User: The target is Alpha-D-ribose 1-methylphosphonate 5-triphosphate synthase subunit PhnG, from Acidithiobacillus.

Target sequence: MPNSTTPIPHSVAQRPDWMRELAVASLEDIQMISATVKSWPNYQILAGPELGSIMIYGRIAGNGSPFPVGECSITRCMVEDAQGHTGYSWILGQETERALWAARWDALLQDSAHFQDLWHRTIQPLQQKRLRNEQAVADKMQRTQVQFFSMENMRA

Starting minibinder: MQELIIAGGRVRYYKDGRLLGVVPLAEVRNIADAFVLFTARFPNADDDEKPTPEERAVIEADEQ

Predicted starting complex, target first:
């Protein structure tokens, strides 16, 4: 430990945040940000990209036996880059290319010397796009609700 | 074998019978959200690396 009052390392503390963005970014978007990186480190694949399945269960009565409600595919990948960082990805669906890119990005973003530049040029734009998309969906649902209430009030 | 069990207002992720993560159902909009939250909150649970003491405490409390 550097010292007893050292805060969580900045790049490591943000890893959950970039994992969120990489897990939901479209293949087109992840390829676009990947093209902005001038020189990618060499890497080796430690595992995957591997397709797996996940059974989804629900339980009606709390203590009752769970019953199956569905099944989904997941793609997992693990790489190690030439700087020694291990990158992981978990992508819902059959997403071998996205999973490989996401794992490579996870490893790249762990380079604390370049983290701030990479974050602001790539991950932050993805995050802003996701947040705008989520806001647009929320506004659409809110407008629909207001429109229904206005129609009902006019009846009176 | 990998499983999600949705019960009691929680989404629980199991791998080979071992509970690897738990998140409140209210925080999950869809299945993809659940996996993002598991990755963010339990990053050490999926491979042979041991969960942190904090992650372990959450899992053990849920298994009560």
């Amino acid at each position: 430990m550097p010292n007893s009052t050292t805060p969580i390392p900045h790049s490591v503390a943000q890893r959950p945040d970039w994992m969120r963005e990489l897990a939901v970014a479209s293949l087109e978007d992840i390829q676009m940000i990947s093209a902005t990186v001038k020189s990618w480190p060499n890497y080796q694949i430690l595992a995957g990209p591997e397709l797996g399945s996940i059974m989804i269960y629900g339980r009606i009565a709390g203590n009752g036996s769970p019953f199956p409600v569905g099944e989904c595919s997941i793609t997992r990948c693990m790489v190690e880059d030439a700087q020694g960082h291990t990158g992981y990805s978990w992508i819902l669906g059959q997403e071998t290319e996205r999973a490989l890119w996401a794992a490579r990005w996870d490893a790249l973003l762990q380079d604390s010397a370049h983290f701030q530049d990479l974050w602001h040029r790539t991950i932050q734009p993805l995050q802003q796009k996701r947040l705008r998309n989520e806001q647009a969906v929320a506004d659409k649902m809110q407008r629909t609700q207001v429109q229904f209430f206005s129609m009902e009030n006019m009846r009176a | 074998m990998q499983e999600l069990i949705i019960a009691g207002g929680r989404v629980r992720y199991y791998k080979d019978g071992r509970l690897l993560g738990v998140v409140p159902l209210a925080e999950v909009r869809n299945i993809a959200d659940a996996f993002v939250l598991f990755t963010a909150r339990f990053p050490n649970a999926d491979d042979d690396e041991k969960p942190t003491p904090e992650e372990r405490a959450v899992i053990e409390a849920d298994e009560q």

All structures here are modeled, so every binding effect is a prediction rather than a measurement.

In the first step, is the binder's Ile5 to Arg variant predicted to bind better or worse than the start?

Reply: Neither; about the same. Both side chains rest against target Tyr57, so arginine's long stem probably substitutes for isoleucine. The start remains the parent sequence, the best design so far.

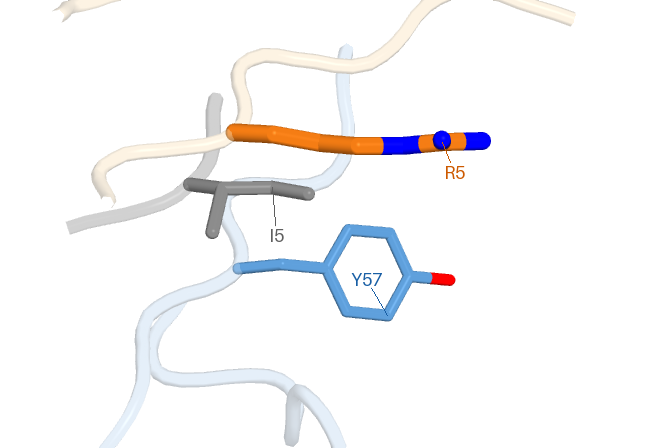
Ile5 to Arg beside target Tyr57, with the old side chain gray, the new one orange and target residues blue. In every panel, a dashed line is a polar contact in that particular model; only those that persist from model to model count as bonds in the text.

User: Classify the predicted effect of Arg29 to Lys on binding as increased, decreased or unchanged.

Reply: Unchanged. The arginine, in a binder loop, forms a salt bridge with target Glu134, which lysine only grazes. That bridge seems to contribute little, and Arg29 stays.

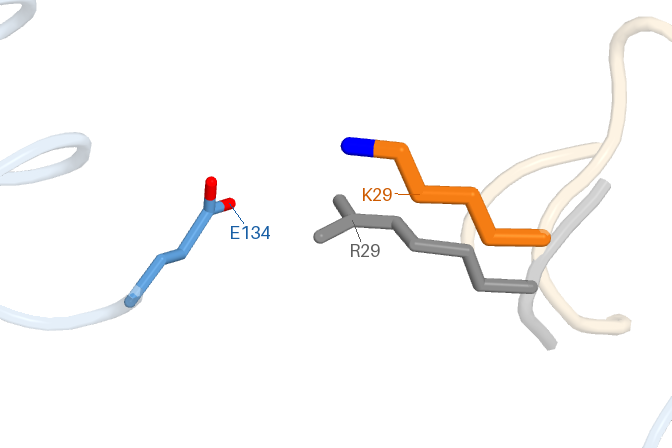
Arg29 to Lys, with target Glu134.

User: Tighter or looser modeled binding after Lys15 to Glu?

Reply: Looser. Lys15, on the binder's second strand, sits near the similarly charged target Arg76. Glutamate might seem a better partner, but the variant has no reliable placement, so contacts cannot explain the result. Lys15 stays.

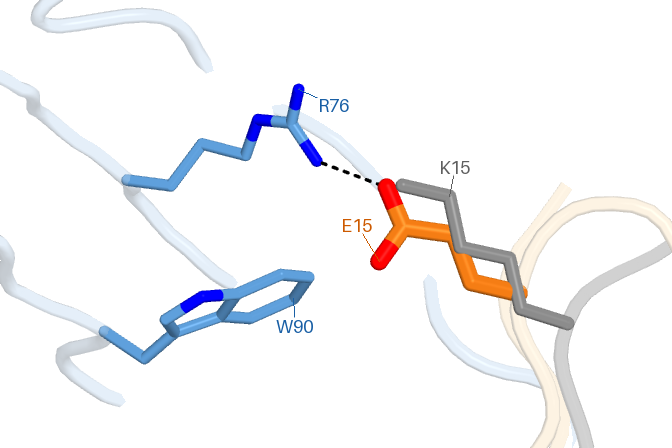
Lys15 to Glu, with target Arg76 and Trp90.

User: Would Phe35 to Leu be expected to bind better or worse than the parent sequence?

Reply: Far better. From the binder's first helix, phenylalanine touches target Ile54, Ile74, Trp90 and Leu92, while leucine keeps only Trp90 and Leu92. However, binder Tyr13 now reaches target Ile54 and Arg76, binder Val36 meets target Met19, and binder Lys15 is no longer near Arg76. The smaller side chain may let the surfaces settle together. Leu35 is carried forward.

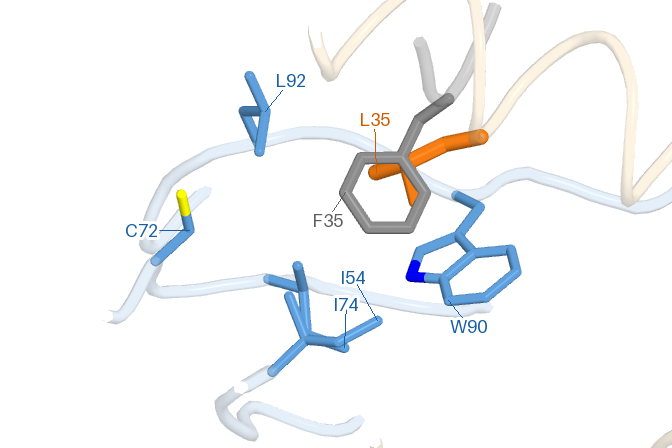
Phe35 to Leu, with target Ile54, Ile74, Trp90 and Leu92.

User: Does Leu4 to Tyr leave computed binding increased, decreased or unchanged?

Reply: Greatly decreased. Leu4, on the binder's first strand, nestles against target Ile54 and Ile56 while its backbone pairs with target Met55 and Tyr57. The tyrosine variant finds no dependable pose, perhaps because its large ring cannot fit beside the paired strands. Leu4 stays.

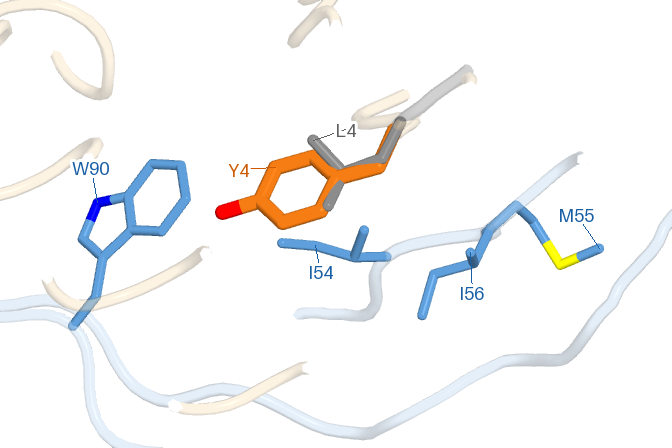
Leu4 to Tyr, with target Ile54, Met55, Ile56 and Trp90.

User: Is binding predicted to be tighter or looser after Asp46 to Ile?

Reply: Tighter. In the parent sequence, this second-helix aspartate forms a salt bridge with target Arg76. Isoleucine instead hydrogen-bonds to Arg76 through its backbone and lies against target Trp90. Covering that ring plausibly outweighs losing the bridge and binder Tyr13's hydrogen bond to Arg76. Ile46 joins the parent sequence.

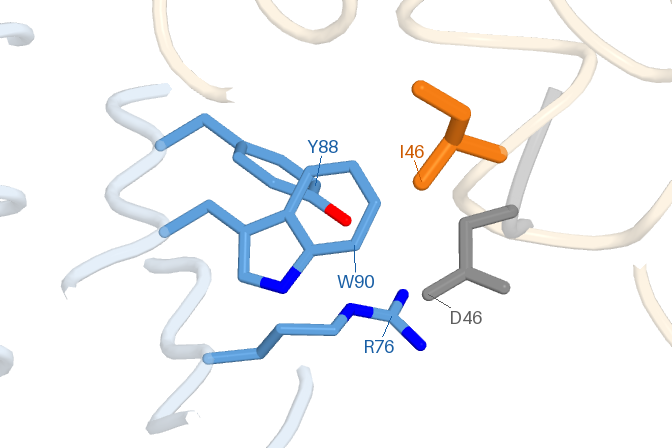
Asp46 to Ile, with target Arg76, Tyr88 and Trp90.

User: Does the Glu54 to Arg variant bind better or worse in the predictions?

Reply: Neither; about the same. This position in the binder's third helix makes no lasting target contact with either charge. Binder Asp33 gains a contact with target Arg20, without evident benefit. Glu54 stays.

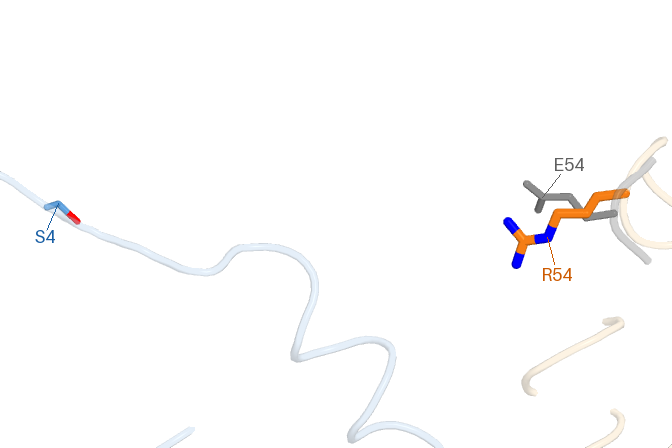
Glu54 to Arg, with target Ser4.

User: How would you classify the expected effect of Asp47 to Phe on binding?

Reply: Increased. Aspartate, in the binder's second helix, touches only target Met78, whereas phenylalanine spans target Arg76, Met78 and Tyr88. An aromatic face probably suits this patch of flat and nonpolar groups. Binder Gln2 and Tyr13 also gain hydrogen bonds to Arg76, although binder Ile46 loses its own. Phe47 is kept.

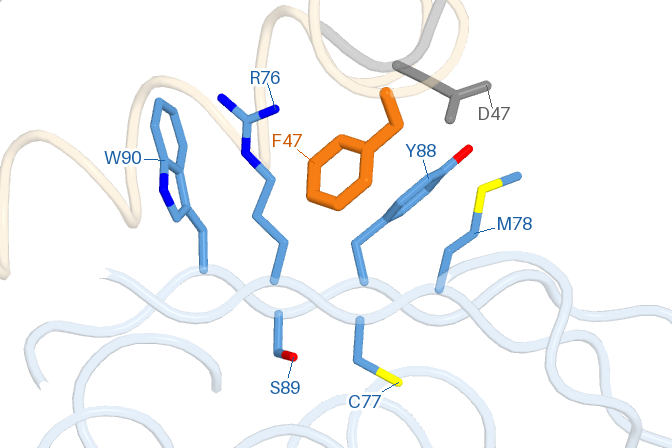
Asp47 to Phe, with target Arg76, Met78, Tyr88 and Trp90.

User: Tighter or looser predicted binding after Gly9 to Leu?

Reply: Much looser. This loop glycine has no consistent target contact, and the variant cannot be placed with confidence. Contacts offer no explanation, but glycine allows backbone angles that leucine resists, which the binder's turn may need. Gly9 stays.

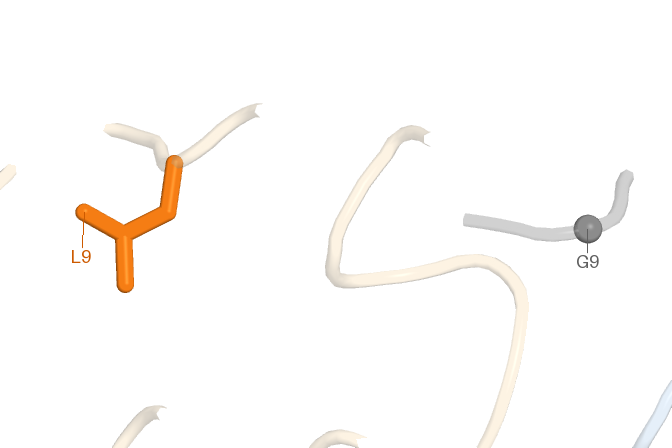
Gly9 to Leu, overlaid on the parent sequence's pose, with no target residue near enough to draw.

User: Is Pro43 to Phe modeled to bind better or worse than the parent sequence?

Reply: Worse. Either residue in the binder's second helix touches target Tyr88, but other contacts shift. Binder Tyr13 loses target Ile54, binder Thr39 loses target Tyr88, and binder Phe47 trades target Met78 for Trp90. The larger ring may displace its neighbors. Pro43 stays.

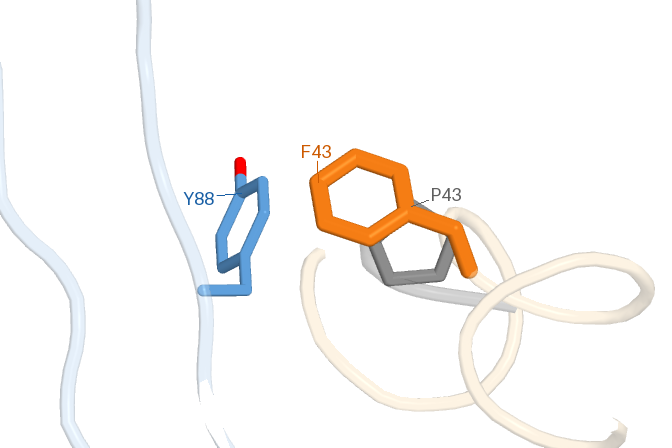
Pro43 to Phe, with target Tyr88.

User: Classify the computed effect of Gln2 to Phe on binding.

Reply: Sharply decreased. Glutamine, on the binder's first strand, touches target Ile54 and hydrogen-bonds to target Arg76. Phenylalanine keeps the backbone pairing with target Met55 and presses on target Ile54, Arg76 and Trp90, but neither it nor binder Tyr13 hydrogen-bonds to Arg76. A rigid ring may crowd this corner. Gln2 stays.

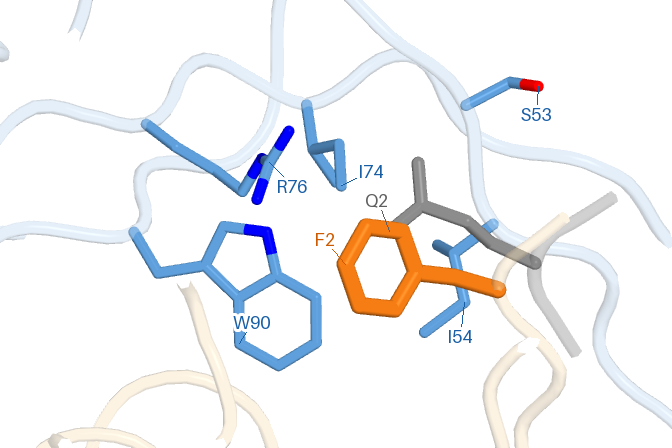
Gln2 to Phe, with target Ile54, Arg76 and Trp90.

User: And is predicted binding tighter or looser after Gln2 to Met?

Reply: Neither, really. Methionine preserves the backbone pairing and lies against target Ile54 and Ile74, giving up the hydrogen bond to target Arg76. That bond therefore looks replaceable, suggesting that phenylalanine's difficulty is its shape. The parent sequence is unchanged.

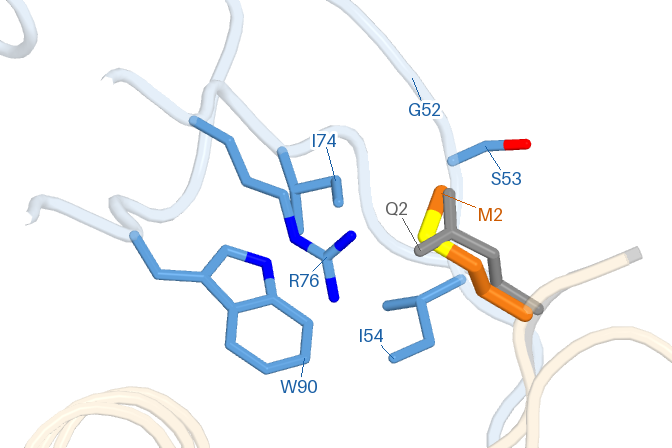
Gln2 to Met, with target Ile54, Ile74 and Arg76.

User: Would you expect the Leu4 to Lys variant to bind better or worse?

Reply: Far worse. Leucine's fit against target Ile54 and Ile56 gives way to an uncertain pose. Burying a charge there is probably costly, and together with the tyrosine result this suggests a need for a moderately sized nonpolar side chain. Leu4 stays.

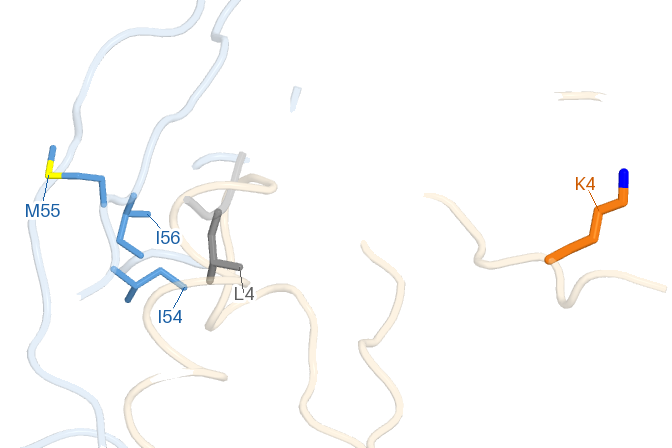
Leu4 to Lys, overlaid on the parent sequence's pose, with target Ile54, Met55 and Ile56.

User: Is modeled binding increased, decreased or unchanged by Ile5 to Glu?

Reply: Unchanged. This first-strand replacement exchanges contacts with target Tyr57 and Pro66 for a salt bridge to target Arg59, apparently an even trade. The position tolerates either charge, and Ile5 stays.

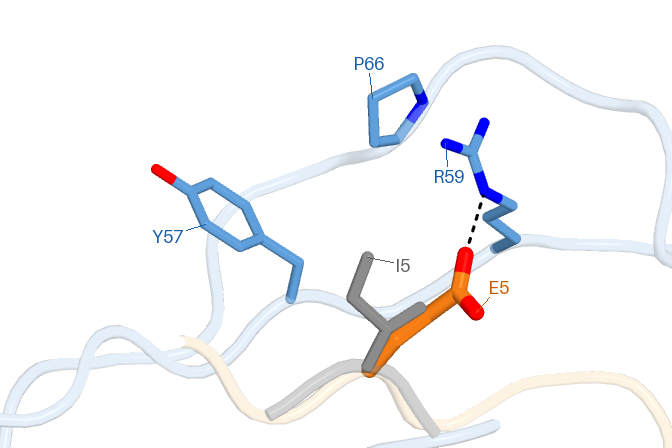
Ile5 to Glu, with target Tyr57, Arg59 and Pro66.

User: Tighter or looser computed binding after Tyr13 to Leu?

Reply: Looser. From the binder's second strand, tyrosine touches target Ile54 and Trp90 and hydrogen-bonds to target Arg76. Leucine retains only Trp90, and binder Gln2 also loses its bond to Arg76. Tyrosine's reach and hydroxyl probably both help, and it stays.

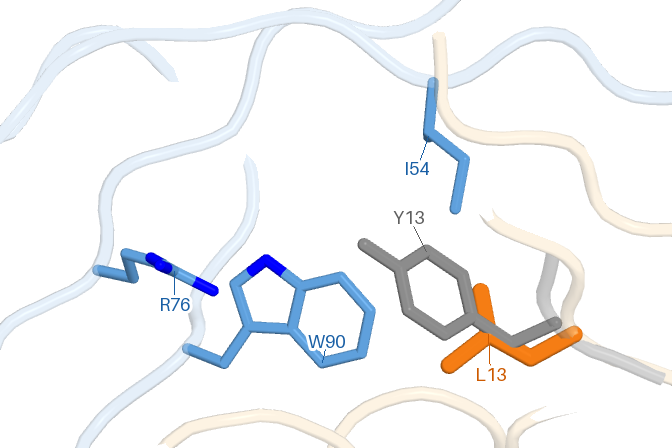
Tyr13 to Leu, with target Ile54, Arg76 and Trp90.

User: Is Ala32 to Gln predicted to bind better or worse than the parent sequence?

Reply: Better. Alanine, in the binder's first helix, simply touches target Leu92. Glutamine reaches target Ala23 and hydrogen-bonds to the backbone of target Trp90 and Leu92, so its amide likely satisfies polar groups that a methyl cannot. Gln32 is carried forward.

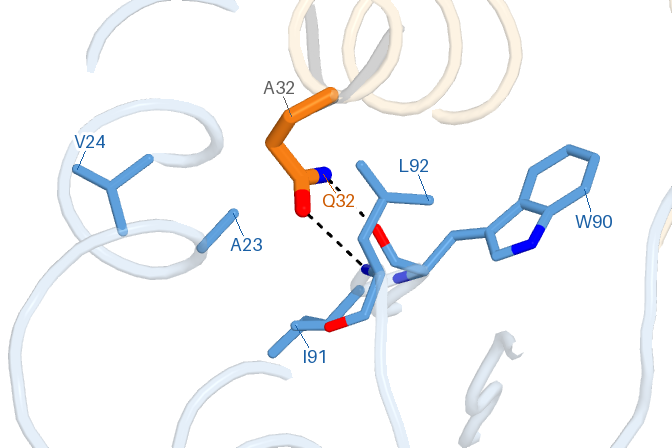
Ala32 to Gln, with target Ala23, Trp90 and Leu92.

User: How would you classify the predicted effect of Asp48 to Ala on binding?

Reply: Unchanged. This second-helix aspartate only brushes target Met78, and alanine makes no persistent contact. Binder Met1, Ile6 and Val28 pick up target Met55, Met154 and Met151, respectively, without apparent gain. Asp48 stays.

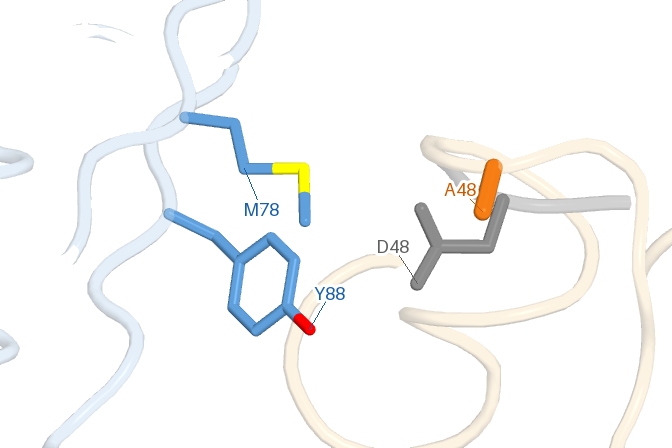
Asp48 to Ala, with target Met78 and Tyr88.

User: Is binding expected to be tighter or looser after Phe47 to Ile?

Reply: Looser. Isoleucine keeps target Tyr88 but misses target Arg76 and Met78. Binder Pro43 also loses Tyr88, while binder Ile46 gains it. Being nonpolar seems insufficient here without the ring's breadth. Phe47 stays.

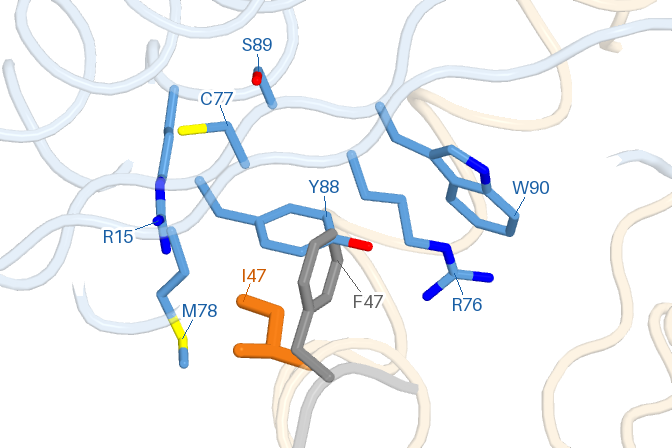
Phe47 to Ile, with target Arg76, Met78 and Tyr88.

User: Which design ranks best overall?

Reply: The one combining Phe35 to Leu, Asp46 to Ile, Asp47 to Phe and Ala32 to Gln. It is predicted to bind far better than the start, with a confidently modeled interface.

Final sequence: MQELIIAGGRVRYYKDGRLLGVVPLAEVRNIQDALVLFTARFPNAIFDEKPTPEERAVIEADEQ

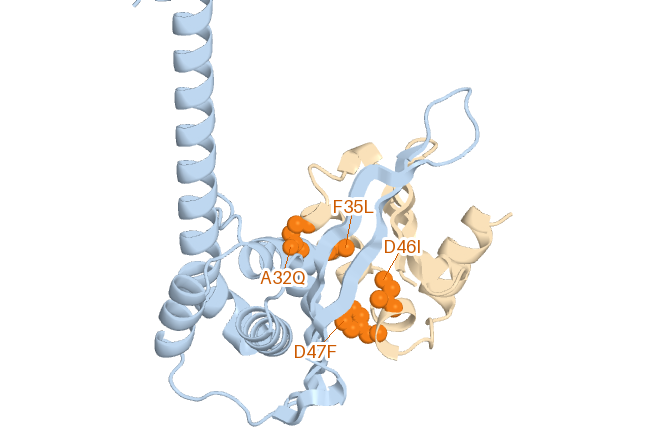
The whole final complex, with the target pale blue, the binder pale orange and side chains that differ from the start as orange spheres.

User: What does this target want from a binder?

Reply: The predictions favor a first strand whose backbone pairs with target Met55, Tyr57 and Arg59, holding binder Leu4 against target Ile54 and Ile56. Around target Trp90, they favor medium nonpolar side chains at binder positions 35 and 46, with Tyr13 linking that patch to target Arg76. They also favor an aromatic ring at binder position 47, across target Arg76, Met78 and Tyr88, and a glutamine at 32 that reaches the target's backbone.

Binder positions 5, 29, 48 and 54 tolerate the replacements tried, and position 2 accepts flexible glutamine or methionine. The predictions disfavor tyrosine or lysine at 4, phenylalanine at 2, 35 or 43, leucine at 9 or 13, and glutamate at 15. Overall, they reward a well-fitting side chain more consistently than extra bulk or an opposite charge.